The target is an acyl carrier protein from Actinomycetes, a type of small protein that carries growing acyl chains between biosynthetic enzymes. The site spans a helical surface and an adjoining strand and loops, where exposed hydrophobic side chains lie beside acidic ones. The binder is a 122-residue nanobody, numbered sequentially rather than by an antibody scheme. All structures and effects on binding are computed, so they are plausible estimates and not measurements.

Target sequence: MSTDMGTDVGTDVLKDIVGMLVDVVGEDFLLDLDVGLDTTFNEDLALESIEFVALAEKLQRRYGERVEFAAFIAGMDLDQIMRMTVGDLVRHVESRLRPAGL

Starting binder: QVQLQESGGGLVQAGGSLRLSCAASGNTDNILYMGWYRQAPGKEREFVASISSDGSTNYADSVKGRFTISRDNAKNTVYLQMNSLKPEDTAVYYCAVLLLRPIRGLRASSYWGQGTQVTVSS

The two are predicted to dock like this:
């Protein structure tokens, strides 16, 4: 009946990340929530480093070792980490799950 | 667009019970969370209870053990069973959903009902 937008890996990954964010920061997070690919973890979501580590652990458990979060973070300087968006994380996970794009 | 219809509020004596319902209609395909918030006069809106799409629940400490949230996925309806009501539970209760939509590459946004009054007399 409905068009299944969930066949896009990016759609599924964003859905997972949003659910994990609610888990990590709590239900007060839902009050005026509007999260898209341009949303920053630091400025827009005010995610503390411990909360970001918890998010990364949840993603590792969901998707396995192939997403390589430690390497992803190690490849960023401090300014990049401070400006990281939800979209940056989605694209990283997509790149680790998707076969080489043709 | 999603539309939320709350029902079940009213006046009840302390120690009594009420059951609130919130039916979601319209574009409901990707509801991630459904929940209840409340706002008493002169206070900020506060979280009461939530249920995720996988059935996981959470409660504010002030209602733990007295309130139970449940969901009928077939009807996209969330319920709040409120037992052992206290005058402090007097508030407008709002239903809220977190909906994932394919807008501008995909966004998760919150939508709110109009609220239903619960009044607990001592």
């Amino acid at each position: 009946m409905s068009t299944d937008m969930g066949t896009d890996v990016g759609t599924d990954v964003l859905k997972d990340i949003v659910g994990m964010l609610v888990d990590v920061v709590g239900e007060d997070f839902l009050l005026d929530l509007d999260v898209g690919l341009d949303t920053t973890f630091n400025e827009d979501l005010a995610l503390e480093s411990i909360e970001f580590v918890a998010l990364a652990e949840k993603l590792q458990r969901r998707y396995g070792e192939r997403v390589e979060f430690a390497a992803f973070i190690a490849g960023m300087d401090l300014d990049q980490i401070m400006r990281m968006t939800v979209g940056d994380l989605v694209r990283h996970v997509e790149s680790r799950l998707r076969p080489a794009g043709l | 667009q999603v539309q939320l219809q709350e029902s079940g509020g009213g006046l009840v004596q302390a120690g009594g019970s009420l059951r609130l319902s919130c039916a979601a209609s319209g574009n409901t395909d990707n509801i991630l969370y459904m929940g209840w918030y409340r706002q008493a006069p002169g206070k900020e809106r506060e979280f009461v209870a939530s249920i995720s799409s996988d059935g996981s629940t959470n409660y504010a400490d002030s209602v733990k053990g007295r309130f139970t949230i449940s969901r009928d996925n077939a009807k996209n309806t969330v319920y709040l069973q409120m037992n052992s009501l206290k005058p402090e539970d007097t508030a407008v209760y709002y239903c809220a959903v977190l909906l994932l939509r394919p807008i501008r590459g995909l966004r998760a946004s919150s939508y709110w009902g109009q609220g239903t009054q619960v009044t607990v007399s001592s």

At the start, binder CDR1 rests on target Lys15, Val18, Val22 and Leu30, while CDR2 and the framework surround target Glu27. CDR3 reaches from target Thr11 to the strand at Asp34 and Val35. Each trial is compared with the baseline, the best design up to that point.

## Trial 1

With Leu100Val and Ser109Arg in CDR3, predicted affinity increases. Leu100 touches target Lys15, whereas the shorter Val100 also nestles against Thr11 and Leu14. Arg109 replaces the serine's hydrogen bond to target Asp34 with a salt bridge and packing. Binder Arg45 and Leu106 also gain contacts with target Leu31 and Leu37, respectively. Closer fit and charge pairing may both help, and both substitutions enter the baseline.

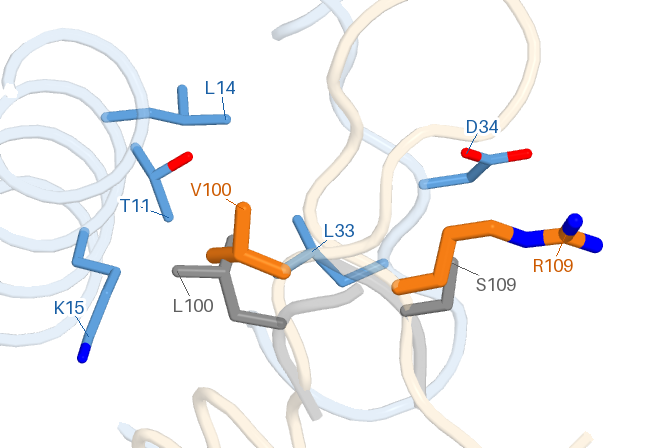
Leu100Val and Ser109Arg near target Thr11, Leu14, Lys15 and Asp34, with old side chains gray, new ones orange and target residues blue. Dashes in these pictures mark polar contacts in a single prediction; only those that persist from model to model count as bonds in the text.

## Trial 2

Leu98Thr in CDR3 gives a far better predicted binder and is carried forward. Leu98 lies against target Leu30 and Leu33, and threonine keeps only Leu30. Binder Tyr33 gains target Gly19, while binder Ala108 loses target Val18. These contacts do not explain so large a gain, though a smaller side chain may let the surrounding loops settle better.

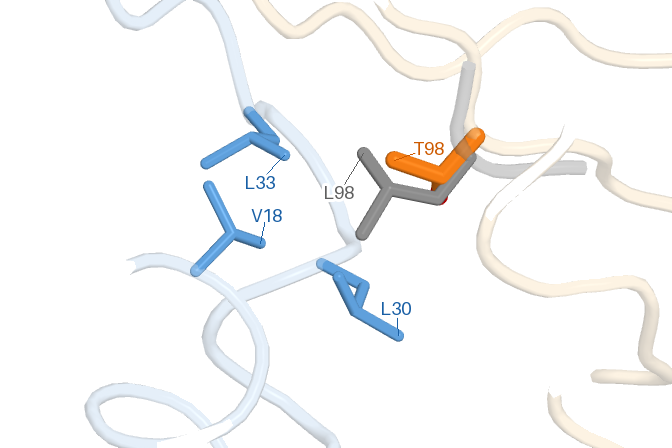
Leu98Thr beside target Val18, Leu30 and Leu33.

## Trial 3

The CDR3 pair Arg107Asn and Ala108Phe ranks far lower and is discarded. No reliable pose emerges. In the baseline, Arg107 pairs with the acidic edge of the site at target Asp34, and Ala108 forms a backbone hydrogen bond with target Val35. Losing the charge, crowding the strand with a ring, or both could be responsible.

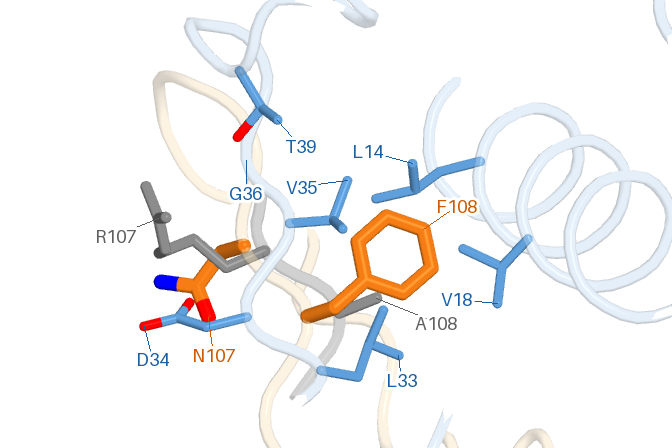
Arg107Asn and Ala108Phe, laid onto the baseline pose, near target Leu14, Asp34, Val35 and Gly36.

## Trial 4

Predicted affinity increases with Leu32Val and Tyr33Phe in CDR1 and Pro102Arg in CDR3. Val32 keeps target Lys15 but gives up Val18. Phe33 covers target Gly19, Val22 and Leu30 as tyrosine does, without bringing a hydroxyl to this nonpolar patch. Pro102 has no stable contact, whereas Arg102 forms a salt bridge with target Asp8. Binder Ala108 also gains target Leu14. The individual contributions are unresolved, and all three substitutions join the baseline.

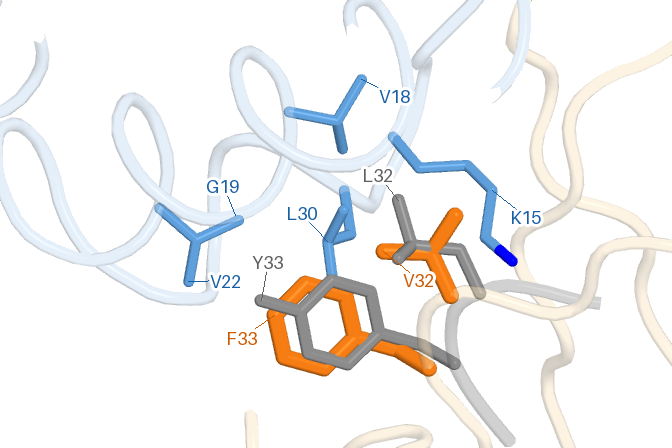
Leu32Val and Tyr33Phe against target Lys15, Val18, Gly19, Val22 and Leu30.

## Trial 5

Ser56Arg in CDR2, together with the reversion Thr98Leu, makes a poorer predicted binder, and neither is kept. Position 56 makes no lasting contact with either side chain. Leu98 adds target Val18 and Leu33 to its Leu30 contact, while binder Trp112 loses a hydrogen bond to the backbone of target Leu31. The extra hydrophobic contact brings no net benefit, consistent with trial 2.

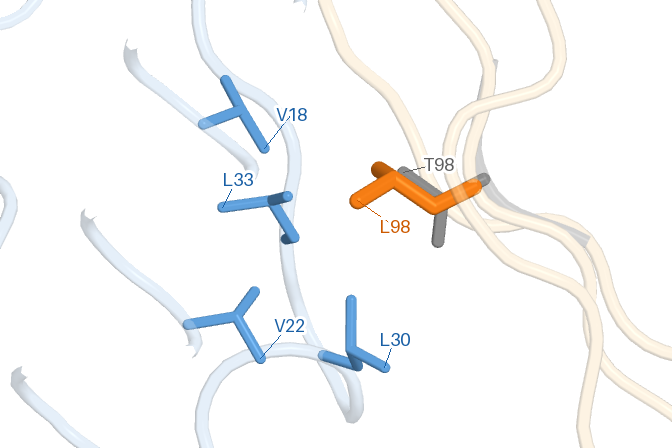
Thr98Leu among target Val18, Val22, Leu30 and Leu33.

## Trial 6

Leu106Gln in CDR3 sharply decreases predicted affinity and is rejected. Leucine sits among target Gly10, Thr11, Leu14 and Leu37. Glutamine retains Gly10 and Leu37 and hydrogen-bonds to the Thr11 backbone, but loses Leu14. The new bond probably cannot repay the cost of placing a polar amide in a hydrophobic recess.

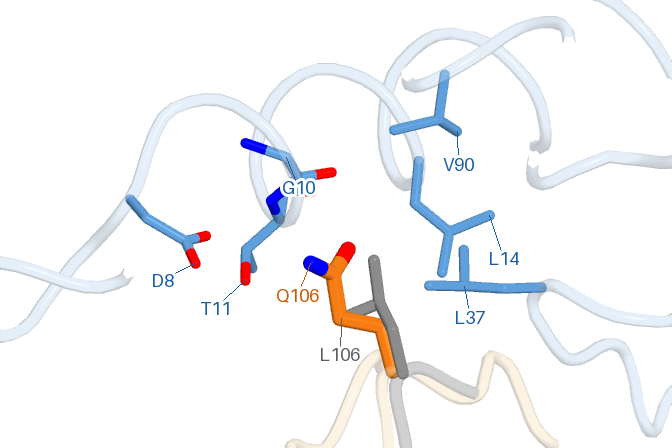
Leu106Gln with target Gly10, Thr11, Leu14 and Leu37.

## Trial 7

Val100Met ranks far lower, so valine stays. Methionine touches the same target residues, Thr11, Leu14 and Lys15, but other CDR3 contacts disappear: Leu106 with target Gly10, Arg107 with target Val35, and Ala108 with target Leu14. The longer side chain appears to prop the loop away from the surface.

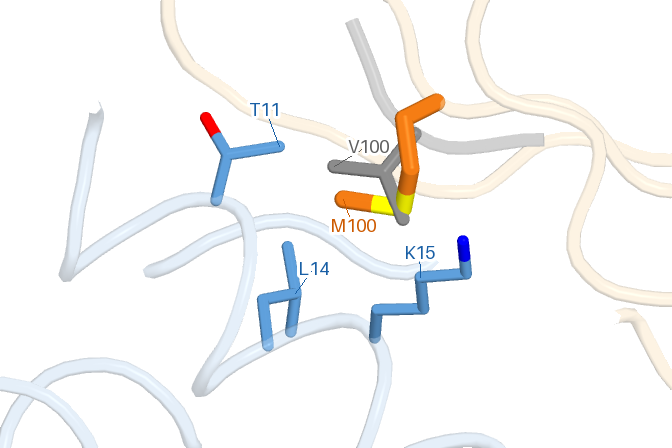
Val100Met facing target Thr11, Leu14 and Lys15.

## Trial 8

Combining Thr98Leu with Ile103Val in CDR3 decreases predicted affinity, and the baseline stands. Neither residue at 103 engages the target consistently. Leu98 again adds target Val18 and Leu33, and binder Trp112 again loses its hydrogen bond to target Leu31. The repetition points toward leucine at 98 as the liability.

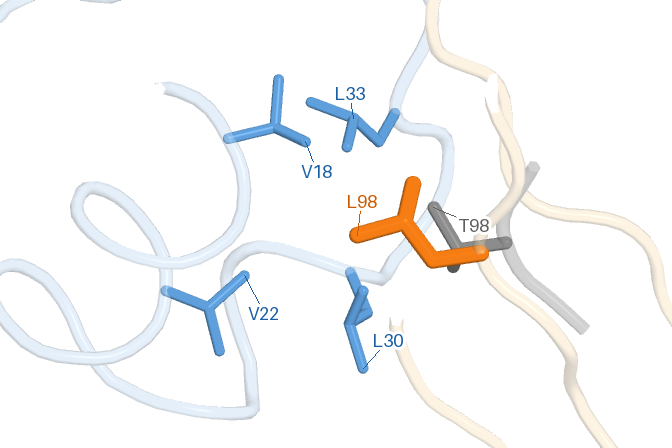
Thr98Leu next to target Val18, Val22, Leu30 and Leu33.

## Trial 9

Leu106Arg with Ser110Val, both in CDR3, yields a much poorer predicted binder and is dropped. The complex cannot be modelled with confidence. Arginine would bring a charge to the recess by target Leu14 and Leu37, and valine lacks the hydroxyl with which Ser110 bonds to the backbone of target Leu30. Trial 6 casts suspicion on position 106, but this pair does not isolate it.

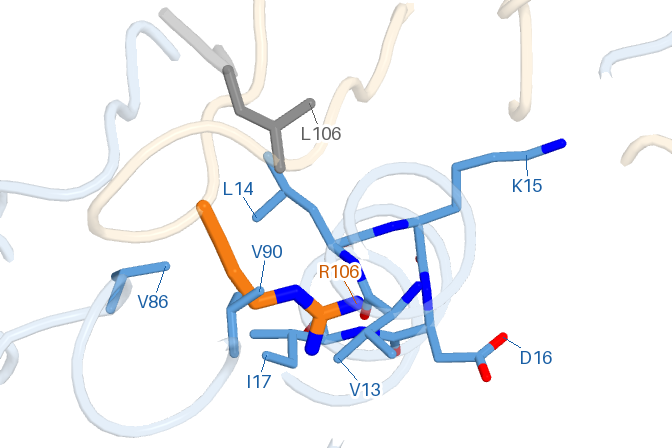
Leu106Arg, laid onto the baseline pose, near target Val13, Leu14, Ile17 and Val90.

## Trial 10

Asp29Ser in CDR1, Thr98Leu and Ser110Gly together rank lower and are not retained. Position 29 remains without a stable contact, and Leu98 adds target Val18. Gly110 loses the serine's hydrogen bonds to target Leu30 and Leu33 and only grazes Leu31. CDR1 also shifts: Val32 leaves target Lys15, and Phe33 trades target Gly19 and Leu30 for Glu27 and Leu31. Either CDR3 substitution could contribute to this rearrangement.

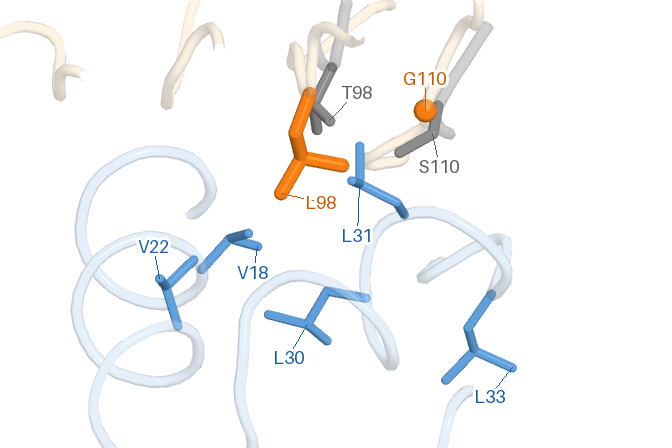
Thr98Leu and Ser110Gly with target Val18, Leu30, Leu31 and Leu33.

## Trial 11

Predicted affinity decreases steeply with Phe33Gly, Arg102Lys and Ala108Leu, none of which is kept. There is no dependable pose to inspect. Glycine removes the ring covering target Gly19, Val22 and Leu30, and leucine adds bulk where Ala108 fits between target Leu14 and Val35. Lysine preserves the charge that pairs with target Asp8, so it seems the mildest change, although the effects cannot be separated.

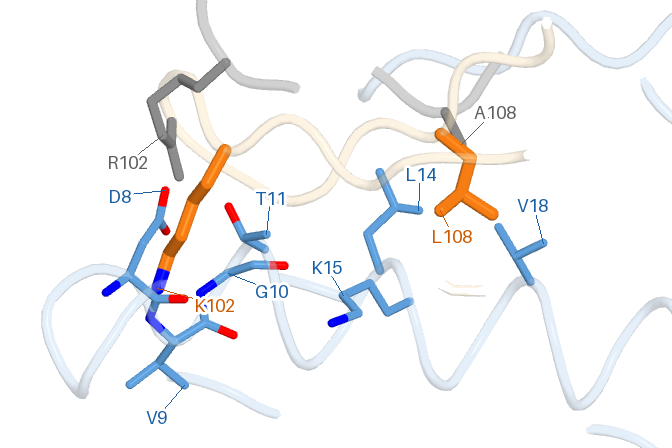
Arg102Lys and Ala108Leu, laid onto the baseline pose, near target Asp8, Thr11, Leu14 and Val18.

## Trial 12

Ile103Val alone leaves predicted affinity essentially unchanged and is not adopted. Neither side chain holds a contact with the target, so removing a methyl group plausibly matters little. This supports attributing the decrease in trial 8 to Thr98Leu.

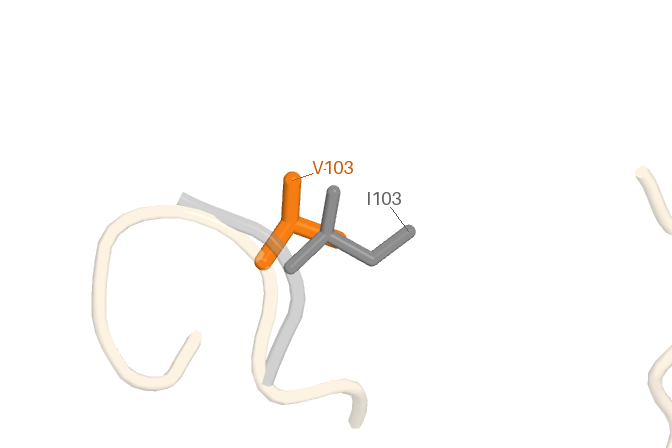
Ile103Val, with no target residue close enough to draw.

## Trial 13

The variant carrying Asp29Thr and Ser110Pro ranks far lower and is set aside. Thr29, like the aspartate, has no regular partner. Pro110 touches target Leu33 but loses the serine's hydrogen bonds to the Leu30 and Leu33 backbone. Binder Trp112 loses its bond to target Leu31, while binder Tyr37 gains target Leu30. Proline has neither a hydroxyl nor a backbone NH to donate, making it the likelier cause.

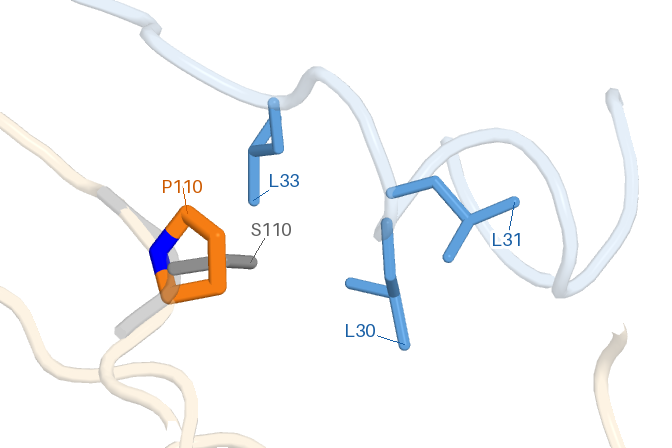
Ser110Pro beside target Leu30, Leu31 and Leu33.

## Trial 14

On its own, Ser56Arg ranks about level with the baseline, which is retained. Arginine now forms a salt bridge with target Asp23, where serine has no steady contact. A peripheral ion pair exposed to water may contribute little. The result also suggests that Thr98Leu accounts for the decrease in trial 5.

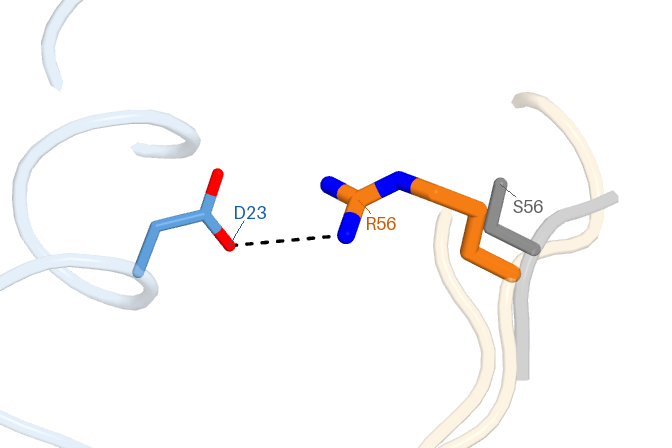
Ser56Arg and target Asp23.

## Trial 15

Ser110Val by itself makes little difference to predicted affinity, and serine stays. Valine keeps the backbone hydrogen bond with target Leu33 and adds side-chain contact with it. The bond to target Leu30 is lost, as is that between binder Trp112 and target Leu31. These bonds thus appear dispensable, or offset by the new packing, and Leu106Arg becomes the probable cause in trial 9.

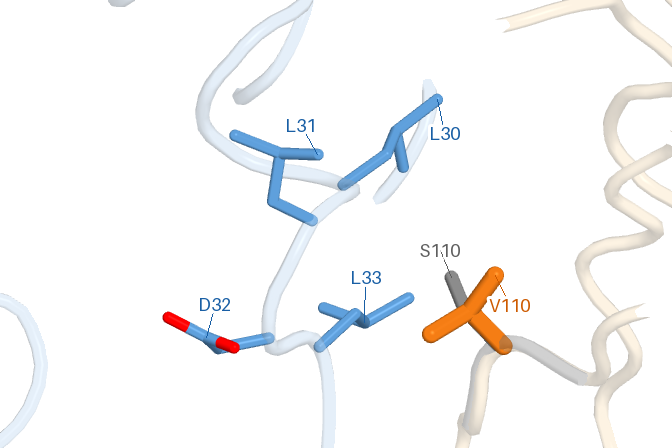
Ser110Val alongside target Leu30, Leu31, Asp32 and Leu33.

## Trial 16

Arg109His and Ser110Glu produce a far poorer predicted binder, and both are discarded. The pose is too uncertain to assign contacts. Histidine, shorter and mostly neutral, is unlikely to preserve the salt bridge with target Asp34. Glutamate would place a negative charge near target Asp32 and Asp34. Both changes plausibly weaken the charge match with this acidic stretch.

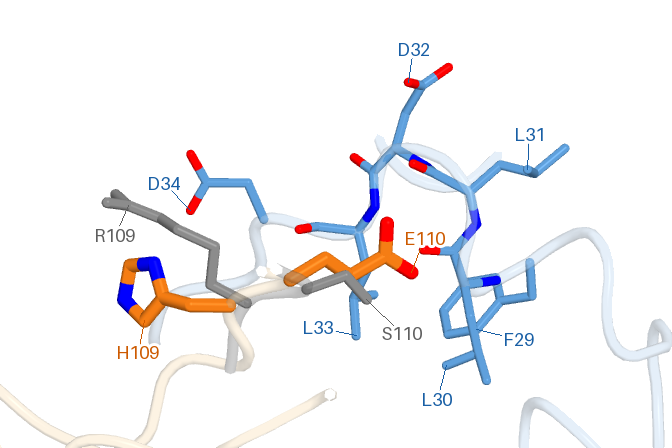
Arg109His and Ser110Glu, laid onto the baseline pose, along target Leu30, Asp32, Leu33 and Asp34.

## Trial 17

With Leu106Phe and Ser110Gln, predicted affinity decreases greatly, and the baseline is unchanged. The binder adopts a different pose. Phe106 leaves target Gly10, Thr11 and Leu37, lying instead on Leu14, Lys15 and Val18 with a backbone bond to Val35. Gln110 exchanges the serine's partners for hydrogen bonds to target Glu27 and Asp28 and contact with Leu31. The ring may be too large for the recess, though glutamine could also drive the shift.

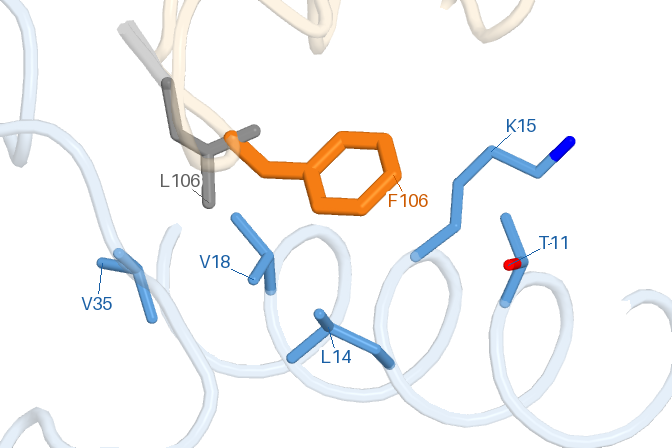
Leu106Phe, with the old binder laid onto the new pose, near target Leu14, Lys15, Val18 and Val35.

## Trial 18

Leu106Asp ranks far lower and is rejected. Of the leucine's target partners, Gly10, Thr11, Leu14 and Leu37, aspartate keeps only Leu37. Binder Ala108 also loses target Leu14. A short, charged side chain probably leaves the recess underfilled and is costly to remove from water, reinforcing trial 6.

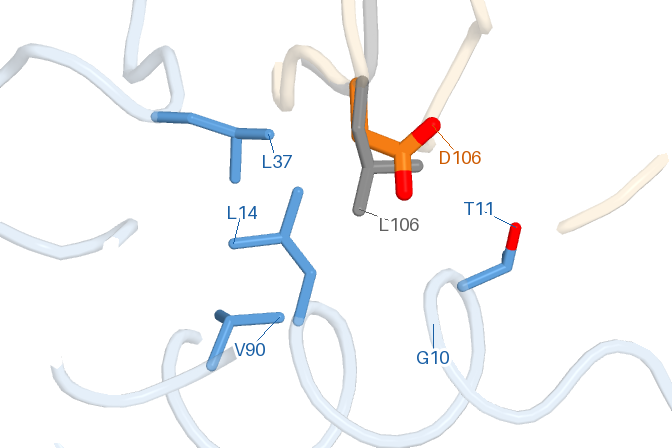
Leu106Asp amid target Gly10, Thr11, Leu14 and Leu37.

## Trial 19

Ser56Arg and Ile103Val together give a comparable predicted binder and are not carried forward. Arg56 again reaches target Asp23, and position 103 still has no consistent contact. The two individually neutral substitutions remain neutral in combination.

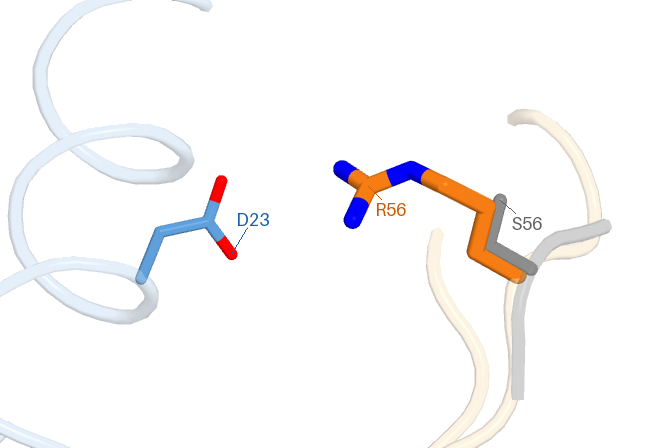
Ser56Arg near target Asp23.

## Final design

The best design is the baseline set in trial 4, and it ranks far higher than the start, with a confidently predicted interface. It carries Leu32Val, Tyr33Phe, Leu98Thr, Leu100Val, Pro102Arg and Ser109Arg.

Final binder: QVQLQESGGGLVQAGGSLRLSCAASGNTDNIVFMGWYRQAPGKEREFVASISSDGSTNYADSVKGRFTISRDNAKNTVYLQMNSLKPEDTAVYYCAVTLVRRIRGLRARSYWGQGTQVTVSS

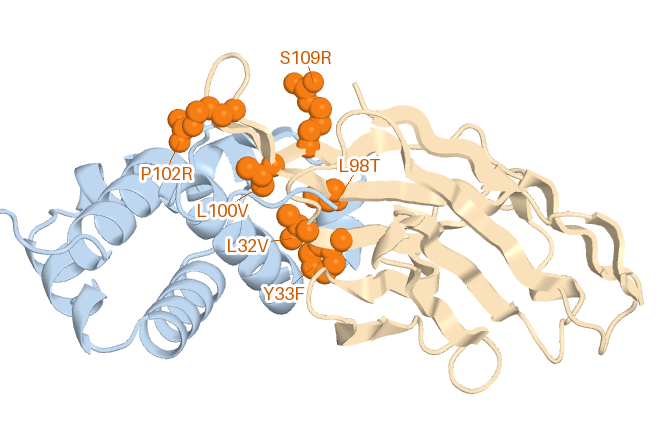
The final complex, with the target pale blue, the binder pale orange and side chains that differ from the start as orange spheres.

## What the predictions favor

The predictions favor closely fitted side chains on the target's hydrophobic surface. Binder position 106 prefers leucine in the recess formed by target Gly10, Thr11, Leu14 and Leu37. Compact residues suit its surroundings: valine at 100 and threonine at 98, each supported by single substitutions, and probably alanine at 108. Binder Phe33 covers target Gly19, Val22 and Leu30, although its contribution is never isolated.

At the acidic rim, the favored design pairs binder Arg102 with target Asp8, and Arg107 and Arg109 with target Asp34, though each is tested only in combination. Binder 108 and 110 form backbone hydrogen bonds with target Val35 and Leu33, and either serine or valine serves at 110. Binder Tyr37, Ser50 and Asn58 hold target Glu27, and Arg45 and Trp112 flank target Leu31, but none of these is varied.

The clearest things to avoid are polar or charged residues at 106, methionine at 100 and leucine at 98. Combined substitutions also caution against bulk at 106 or 108, glycine at 33, proline or glutamate at 110, and removing the arginines at 107 and 109. The changes tried at 56 and 103 offer no predicted gain. For this target, added contacts matter less to predicted affinity than how well CDR3 sits as a whole.